Side-chain swaps in a nanobody against an Fe(2+)-trafficking protein

The starting design is a 117-residue nanobody that lies across helices and loops of its target, an Fe(2+)-trafficking protein from Acidobacteriota. All structures and outcomes here are computed, and none rests on a binding measurement.

Target sequence: MEDIGCSRCGVAPFTRLERAPLPGPVGEKVRERVCPACWREWLGMQVRVINEYRLVPAEPQQYEYLLAQMKAFLNLKDD

Starting design: QVQLVESGGGLVQAGGSLRLSCAASGITDGVYLMAWYRQDPGKQRALVARINLRGDTIYDDSVKGRFTISRDNAKNTVHLQMNSLKPEDTAVYYCNAWDLGYMAFYWGQGTQVTVSS

Here is the predicted structure of the unmutated complex.
Amino acid sequence: MEDIGCSRCGVAPFTRLERAPLPGPVGEKVRERVCPACWREWLGMQVRVINEYRLVPAEPQQYEYLLAQMKAFLNLKDD
Amino acid sequence: QVQLVESGGGLVQAGGSLRLSCAASGITDGVYLMAWYRQDPGKQRALVARINLRGDTIYDDSVKGRFTISRDNAKNTVHLQMNSLKPEDTAVYYCNAWDLGYMAFYWGQGTQVTVSS
Repeated sequence: MEDIGCSRCGVAPFTRLERAPLPGPVGEKVRERVCPACWREWLGMQVRVINEYRLVPAEPQQYEYLLAQMKAFLNLKDD
Repeated sequence: QVQLVESGGGLVQAGGSLRLSCAASGITDGVYLMAWYRQDPGKQRALVARINLRGDTIYDDSVKGRFTISRDNAKNTVHLQMNSLKPEDTAVYYCNAWDLGYMAFYWGQGTQVTVSS
């Protein structure tokens, strides 16, 4: 019933991704809150972040950094 | 889901060469980073080389000039050309991939490389 807009761009209503695009509660939040266009924008930004900081996401601290960048980019707050 | 299968390991004399291959299979939005790690007994896996989708590479200092990582993006396959092999290169080598679309990494089962003196 609520016409909640995309967390990043505000578009409402939007068609949600078919499934959570990453594991766990954060993935469900992304599916529920982020439109597909903004998710695709994040995929492009993820490339830039990995290249700029020469990330190796298999390293736990670097994975957490990347996840934090995703949350900031998509305007996902920890509540 | 993504599965990684390594091949090309084996026994080789010091000074020789091997070519490791790793094929990624499964439906993904894209495998952005592919890498080779090695594991010595009793130790953590350590990065040997990684390559992104555009061909940018990172090498461990101990293998620079001897090993070359490359990839075939159409087949989601990564290779490690290992030249001038030394006994110190003996280890289990693991393929690793980062699935950008799912924000997850995957490991292969590993392939043994043994370099005799």

Numbering runs sequentially along each chain, without an antibody scheme. In the binder's CDR3, Met103 lies among the target's Leu22, Trp39, Trp42, Leu66, Leu67 and Met70, and Tyr102 covers the target loop from Pro21 to Pro23. The binder's Trp98 and Leu100 hydrogen-bond to target Gln46, while its Tyr32 and Asn52 bond to target Asn51. Other CDR and framework residues meet the target loop from Arg54 to Ala58. Each trial is built on and compared with the reference, the best design so far, initially the starting design.

Trial 1. The interface after Leu33→Phe is predicted to be less stable. In the reference, this CDR1 leucine rests against the target's Ile50 and Pro57. The variant cannot be placed reliably, so its contacts are unknown, but a rigid aromatic ring may be too bulky for the space. Leu33 stays.

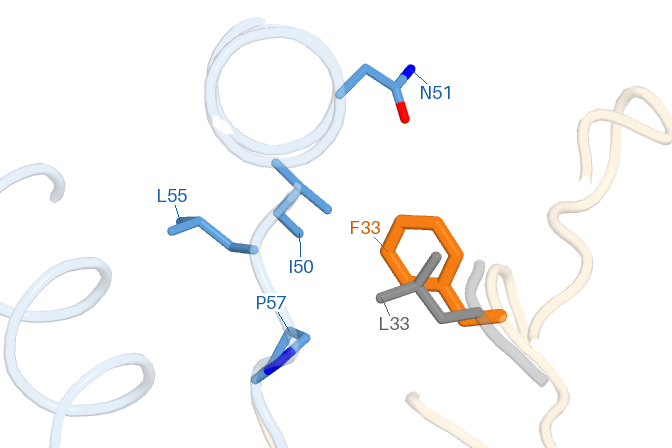
Leu33→Phe near target Ile50, Asn51, Leu55 and Pro57, with the old side chain in gray, the new one in orange and target residues in blue. Here and below, any dashes link polar atoms that lie close in one sampled model; the text goes by what most predictions agree on, which may be fewer bonds.

Trial 2. Arg54→Thr, in the binder's CDR2, leaves the modelled hold on the target neither tighter nor looser. The arginine only grazes target Asn51, and the shorter threonine makes no lasting contact. The long, charged side chain seems to contribute little, and the reference is unchanged.

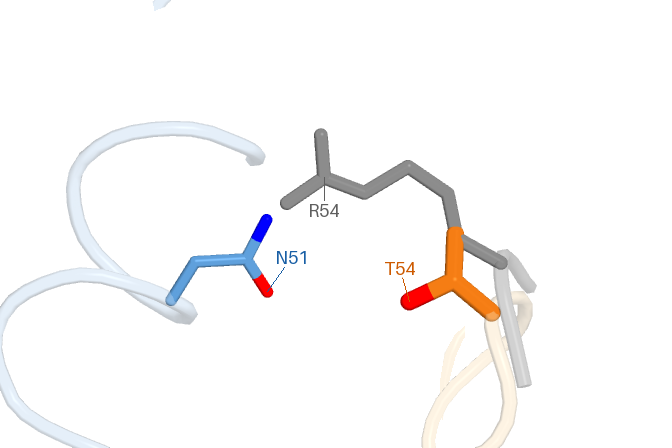
The binder's Arg54→Thr beside target Asn51.

Trial 3. With Tyr102→Trp, the nanobody is expected to bind about as well as before. Either ring covers the target's Pro21, Leu22 and Pro23, in keeping with the way aromatic faces stack against prolines. Binder Tyr32 gains contact with target Asn51, while binder Leu100 loses target Leu43. The larger ring brings no evident benefit, and Tyr102 is kept.

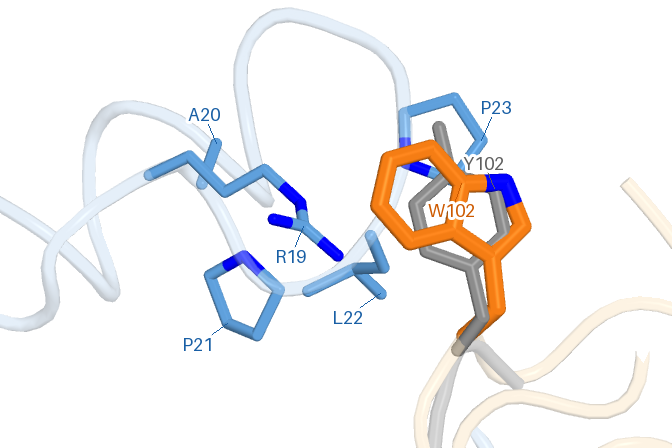
Tyr102→Trp against the target stretch from Arg19 to Pro23.

Trial 4. The interface after Leu33→Asp/Met103→Ile is predicted to be far less stable. Both original residues occupy nonpolar sites, and the variant finds no dependable position on the target. Aspartate would bring a charge up to the target's Ile50 and Pro57, while branched isoleucine may not reach as methionine does toward its Trp42 and Met70. Either could be responsible, and neither is kept.

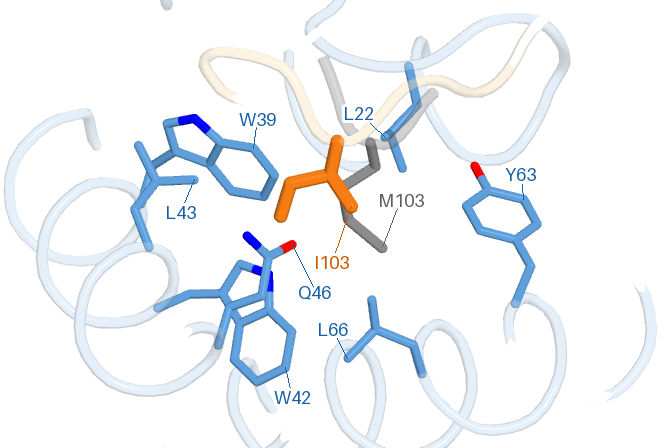
Met103→Ile among target Leu22, Trp39, Trp42, Gln46 and Leu66.

Trial 5. Leu33→Ile/Trp98→Phe tightens the computed hold on the target. Ile33 keeps the leucine's contacts with target Ile50 and Pro57. Phe98 still lies against target Pro57, Tyr63 and Leu66, but gives up the tryptophan's hydrogen bond to Gln46. Binder Met103 now touches that glutamine and makes a backbone hydrogen bond with target Tyr63, and binder Trp107 reaches target Ala58. The smaller ring may let CDR3 settle better, although the swaps cannot be credited separately. This design becomes the reference.

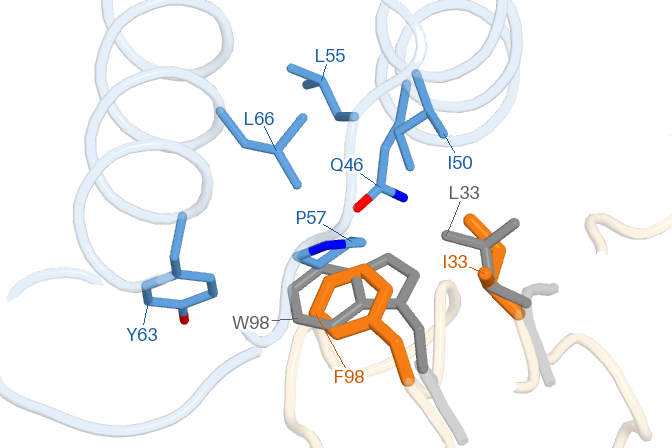
Trp98→Phe and Leu33→Ile with target Gln46, Ile50, Pro57, Tyr63 and Leu66.

Trial 6. Once Val31→Glu is introduced, the nanobody is predicted to be neither a tighter nor a weaker binder. The CDR1 valine has no persistent contact, and glutamate merely brushes target Val47. Binder Leu100 picks up target Ile50. A charge is probably tolerated because position 31 lies at the rim, where it can remain in water. The reference keeps Val31.

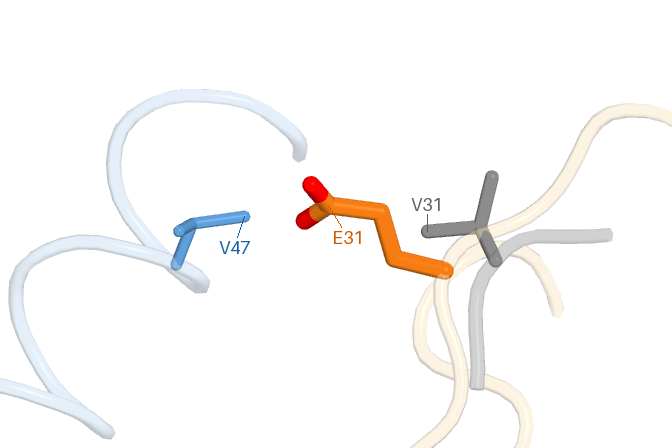
Val31→Glu beside target Val47.

Trial 7. Arg54→His/Tyr102→Trp gives a much less stable interface in the prediction. The binder's arginine had only skimmed target Asn51, and its tyrosine had covered target Pro21 to Pro23; the variant has no trustworthy placement. Trp102 alone was neutral on the starting design, so the histidine, the pairing or the changed reference may be at fault. The contacts do not explain the loss, and both swaps are dropped.

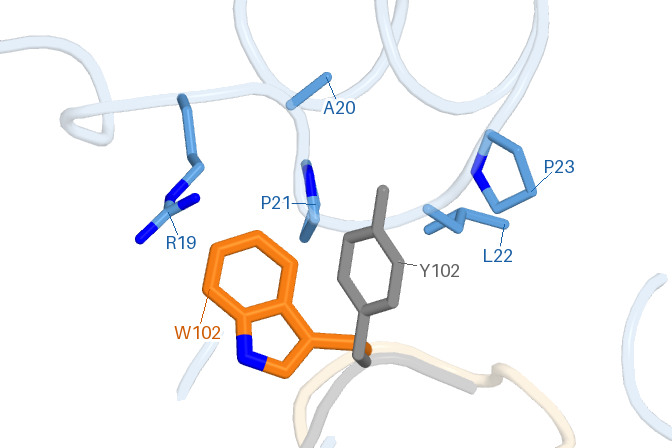
Tyr102→Trp beside target residues Arg19 to Pro23.

Trial 8. The modelled hold on the target is tighter after Phe105→Trp. Phenylalanine at this CDR3 position touches target Ala58, whereas tryptophan spans both Ala58 and Tyr63. Binder Trp107 loses its own contact with Ala58. The broader ring plausibly covers enough extra surface to outweigh that loss, and Trp105 enters the reference.

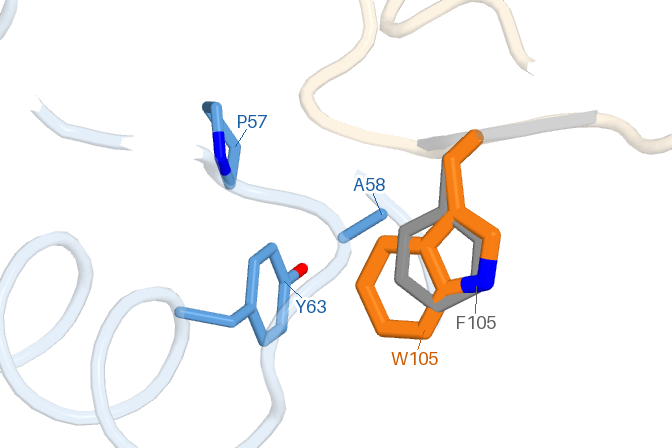
Phe105→Trp with target Pro57, Ala58 and Tyr63.

Trial 9. With Val31→Glu/Trp105→Asn, the nanobody becomes a tighter binder by prediction. Asn105 gives up target Tyr63 but stays against Ala58 and hydrogen-bonds to the backbone of Pro57, while binder Trp107 regains Ala58. Glu31 again just brushes target Val47. Its earlier neutral result hints that the asparagine matters more, perhaps because a small amide suits an exposed loop backbone, but Asn105 is not tested alone. Both swaps are carried forward.

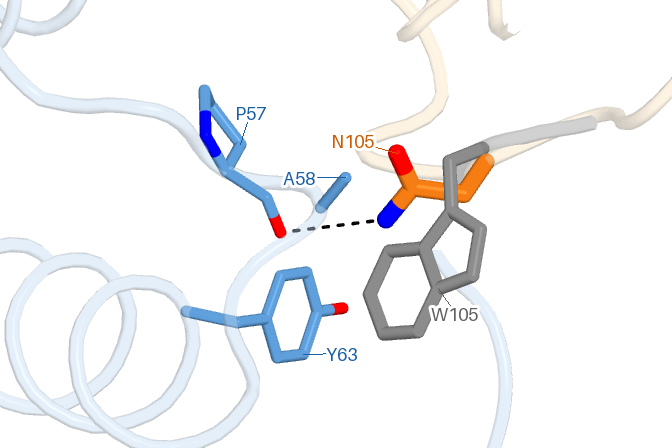
Trp105→Asn with target Pro57, Ala58 and Tyr63.

Trial 10. The interface after Phe98→Tyr/Gly101→Met is computed to be less stable. Tyr98 keeps the ring's contacts and adds a hydrogen bond to target Gln46. Met101, like the glycine, only skims target Pro21, Trp39 and Leu43. Binder Met103 gains target Leu67, but binder Tyr102 slips off target Leu22 and Pro23. Either the added hydroxyl or the loss of glycine's flexibility may shift CDR3. The reference stands.

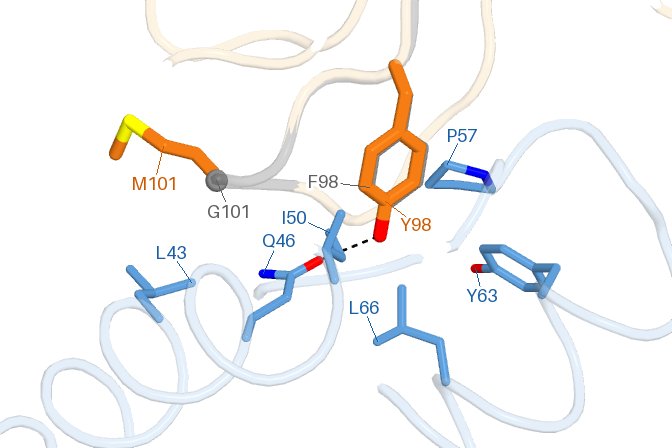
Phe98→Tyr and Gly101→Met with target Leu43, Gln46, Pro57, Tyr63 and Leu66.

Trial 11. Glu31→Ala/Met103→Ser loosens the predicted hold on the target. Ser103 retains target Leu22 and the backbone bond with Tyr63, and hydrogen-bonds to Gln46, but no longer reaches Trp42, Leu66 or Met70. Ala31 loses a faint contact with target Val47, and binder Leu100 leaves target Ile50. The emptied nonpolar site is the likelier cause, though the pair does not isolate it. Neither swap is retained.

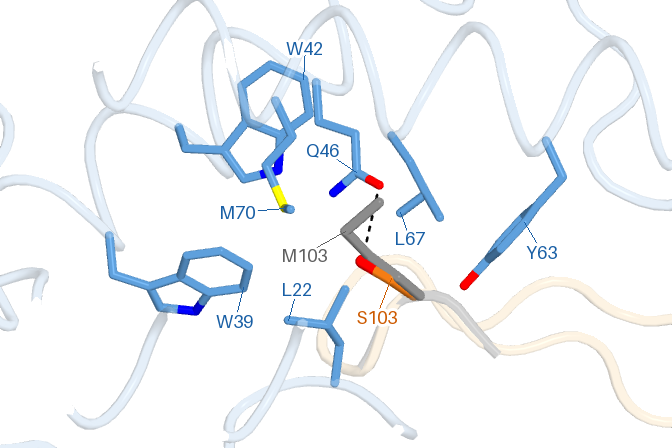
Met103→Ser among target Leu22, Trp42, Gln46, Tyr63 and Met70.

Trial 12. Once Ile33→Leu/Asn105→Arg is introduced, weaker binding is expected. Leu33 touches target Pro57 but misses Ile50. Arg105 lies along target Pro57, Ala58 and Tyr63 without the asparagine's hydrogen bond to the backbone. Binder Leu53 gains target Val47, which apparently does not make up for these losses. Ile33 and Asn105 remain.

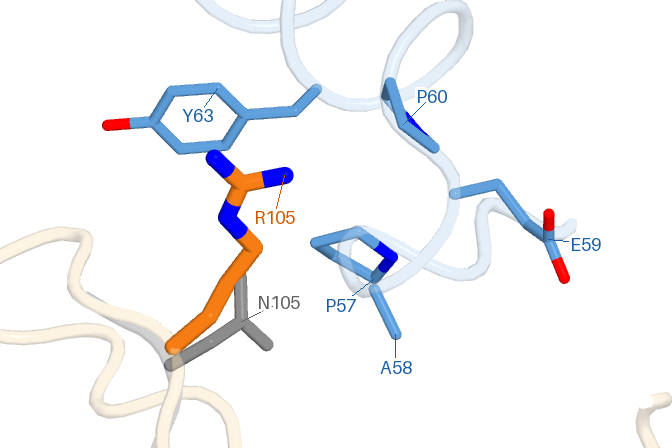
Asn105→Arg with the target's Pro57 to Pro60 and Tyr63.

Trial 13. The modelled interface is less stable after Arg50→Lys in the binder's CDR2. Both side chains hydrogen-bond to the backbone of target Leu55, but only arginine also rests against Val56. The binder's Ile33, Asn52 and Ile58 lose their contacts with the target's Pro57, Asn51 and Arg54, respectively. Since the charge is preserved, arginine's reach and flat guanidinium group probably matter for seating this region. Arg50 is kept.

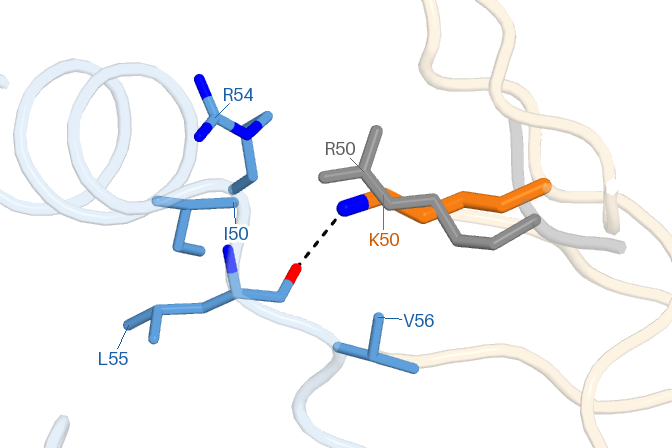
The binder's Arg50→Lys with target Ile50, Arg54, Leu55 and Val56.

Trial 14. Phe98→Tyr/Gly101→Glu leaves the computed hold on the target looser. As in trial 10, Tyr98 bonds to target Gln46, binder Met103 gains target Leu67, and binder Tyr102 loses target Leu22 and Pro23. Glu101 makes only glancing contacts. The same shift with such different side chains at 101 suggests a shared cause, either the tyrosine or the removal of glycine. The reference is unchanged.

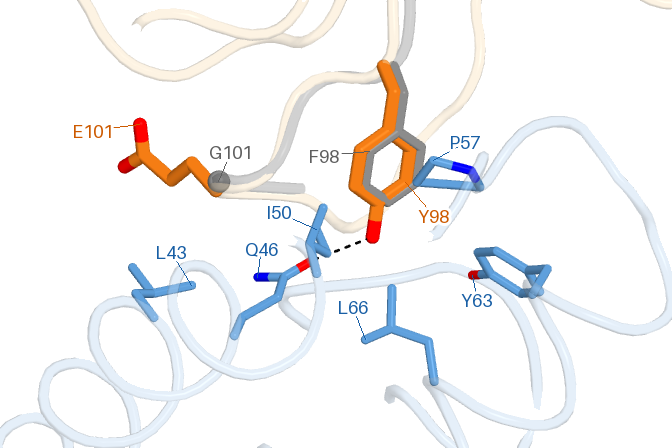
Phe98→Tyr and Gly101→Glu with target Leu43, Gln46, Pro57, Tyr63 and Leu66.

Trial 15. With Tyr102→Ile/Ala104→Thr, the nanobody is predicted to become a weaker binder. Isoleucine only grazes the target's Pro21, Leu22 and Pro23, which tyrosine covers well. Thr104 remains as marginal to Pro23 as alanine was, and binder Met103 gains target Leu67. Losing the flat aromatic face is a plausible explanation, though the threonine may contribute. Both swaps are set aside.

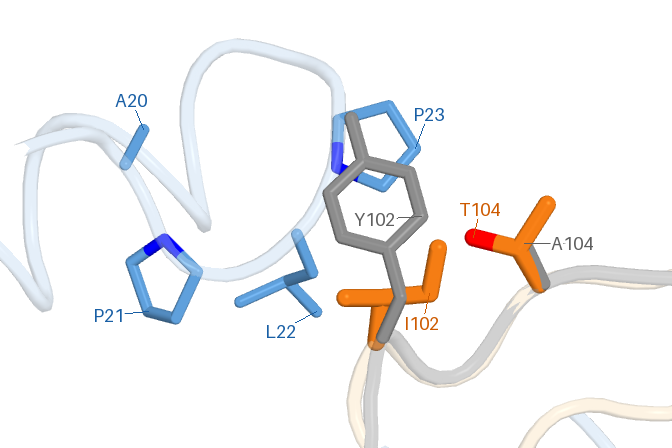
Tyr102→Ile and Ala104→Thr beside target Ala20 to Pro23.

Trial 16. The interface after Ile33→Leu/Phe98→Trp is predicted to be much less stable. Trp98 recovers its hydrogen bond to target Gln46, but Leu33 loses target Pro57. The binder's framework Tyr37 loses its contact and hydrogen bond with target Glu59, and binder Arg50 comes away from target Val56. This reversal of trial 5 suggests that the original pair seats the target loop less well. Ile33 and Phe98 stay.

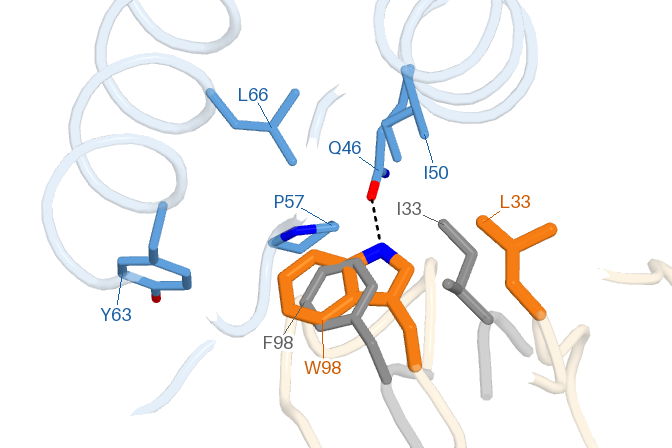
Phe98→Trp and Ile33→Leu with target Gln46, Ile50, Pro57, Tyr63 and Leu66.

Trial 17. Phe98→Val greatly loosens the predicted hold on the target. The phenylalanine bridges target Pro57, Tyr63 and Leu66, and without it the binder cannot be positioned with any certainty. Valine is also nonpolar but is probably too short to fill that space. The swap is rejected.

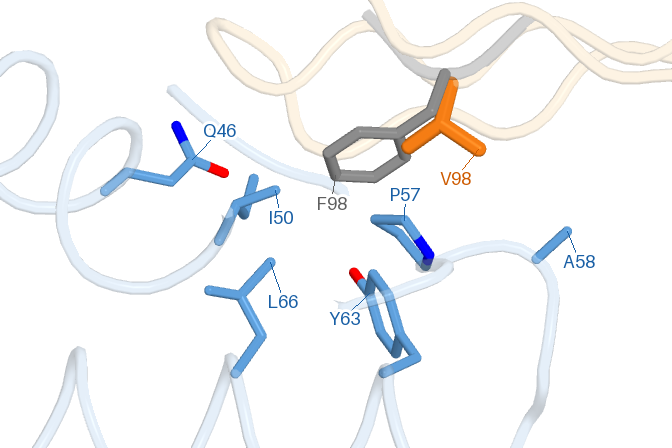
Phe98→Val, laid onto the earlier design's pose, with target Gln46, Ile50, Pro57, Tyr63 and Leu66.

The best design overall comes from trial 9 and differs from the start by Val31→Glu/Leu33→Ile/Trp98→Phe/Phe105→Asn. It is predicted to bind far better than the starting design, with a confidently modelled interface.

Final design: QVQLVESGGGLVQAGGSLRLSCAASGITDGEYIMAWYRQDPGKQRALVARINLRGDTIYDDSVKGRFTISRDNAKNTVHLQMNSLKPEDTAVYYCNAFDLGYMANYWGQGTQVTVSS

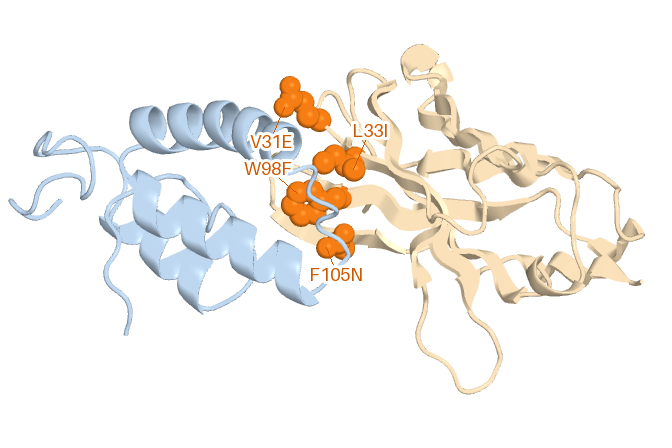
The final complex, with the target in pale blue, the binder in pale orange and the side chains that differ from the start as orange spheres.

Against this target, the predictions favor well-fitted nonpolar side chains at the core: phenylalanine at binder position 98 against target Pro57, Tyr63 and Leu66, isoleucine at 33 against target Ile50 and Pro57, and methionine at 103 reaching target Trp42, Leu66 and Met70. An aromatic ring at 102 suits the target's Pro21 to Pro23, and binder Leu100 holds target Gln46 through its backbone. Along the other target loop, they favor the binder's Arg50 and Asn105, which bond to the backbone of Leu55 and Pro57, supported by binder Tyr37 at target Glu59. Tryptophan also serves at 105, and position 31 tolerates a charge.

Single swaps argue against valine at 98, lysine at 50 and, with less structural evidence, phenylalanine at 33. Paired swaps counsel caution about shortening Met103, replacing Gly101, removing the ring at 102, or introducing Asp33, His54 or Arg105 into the binder. A side-chain hydrogen bond to target Gln46 appears not to be worth pursuing for its own sake, since every variant that gains one is predicted to bind less well.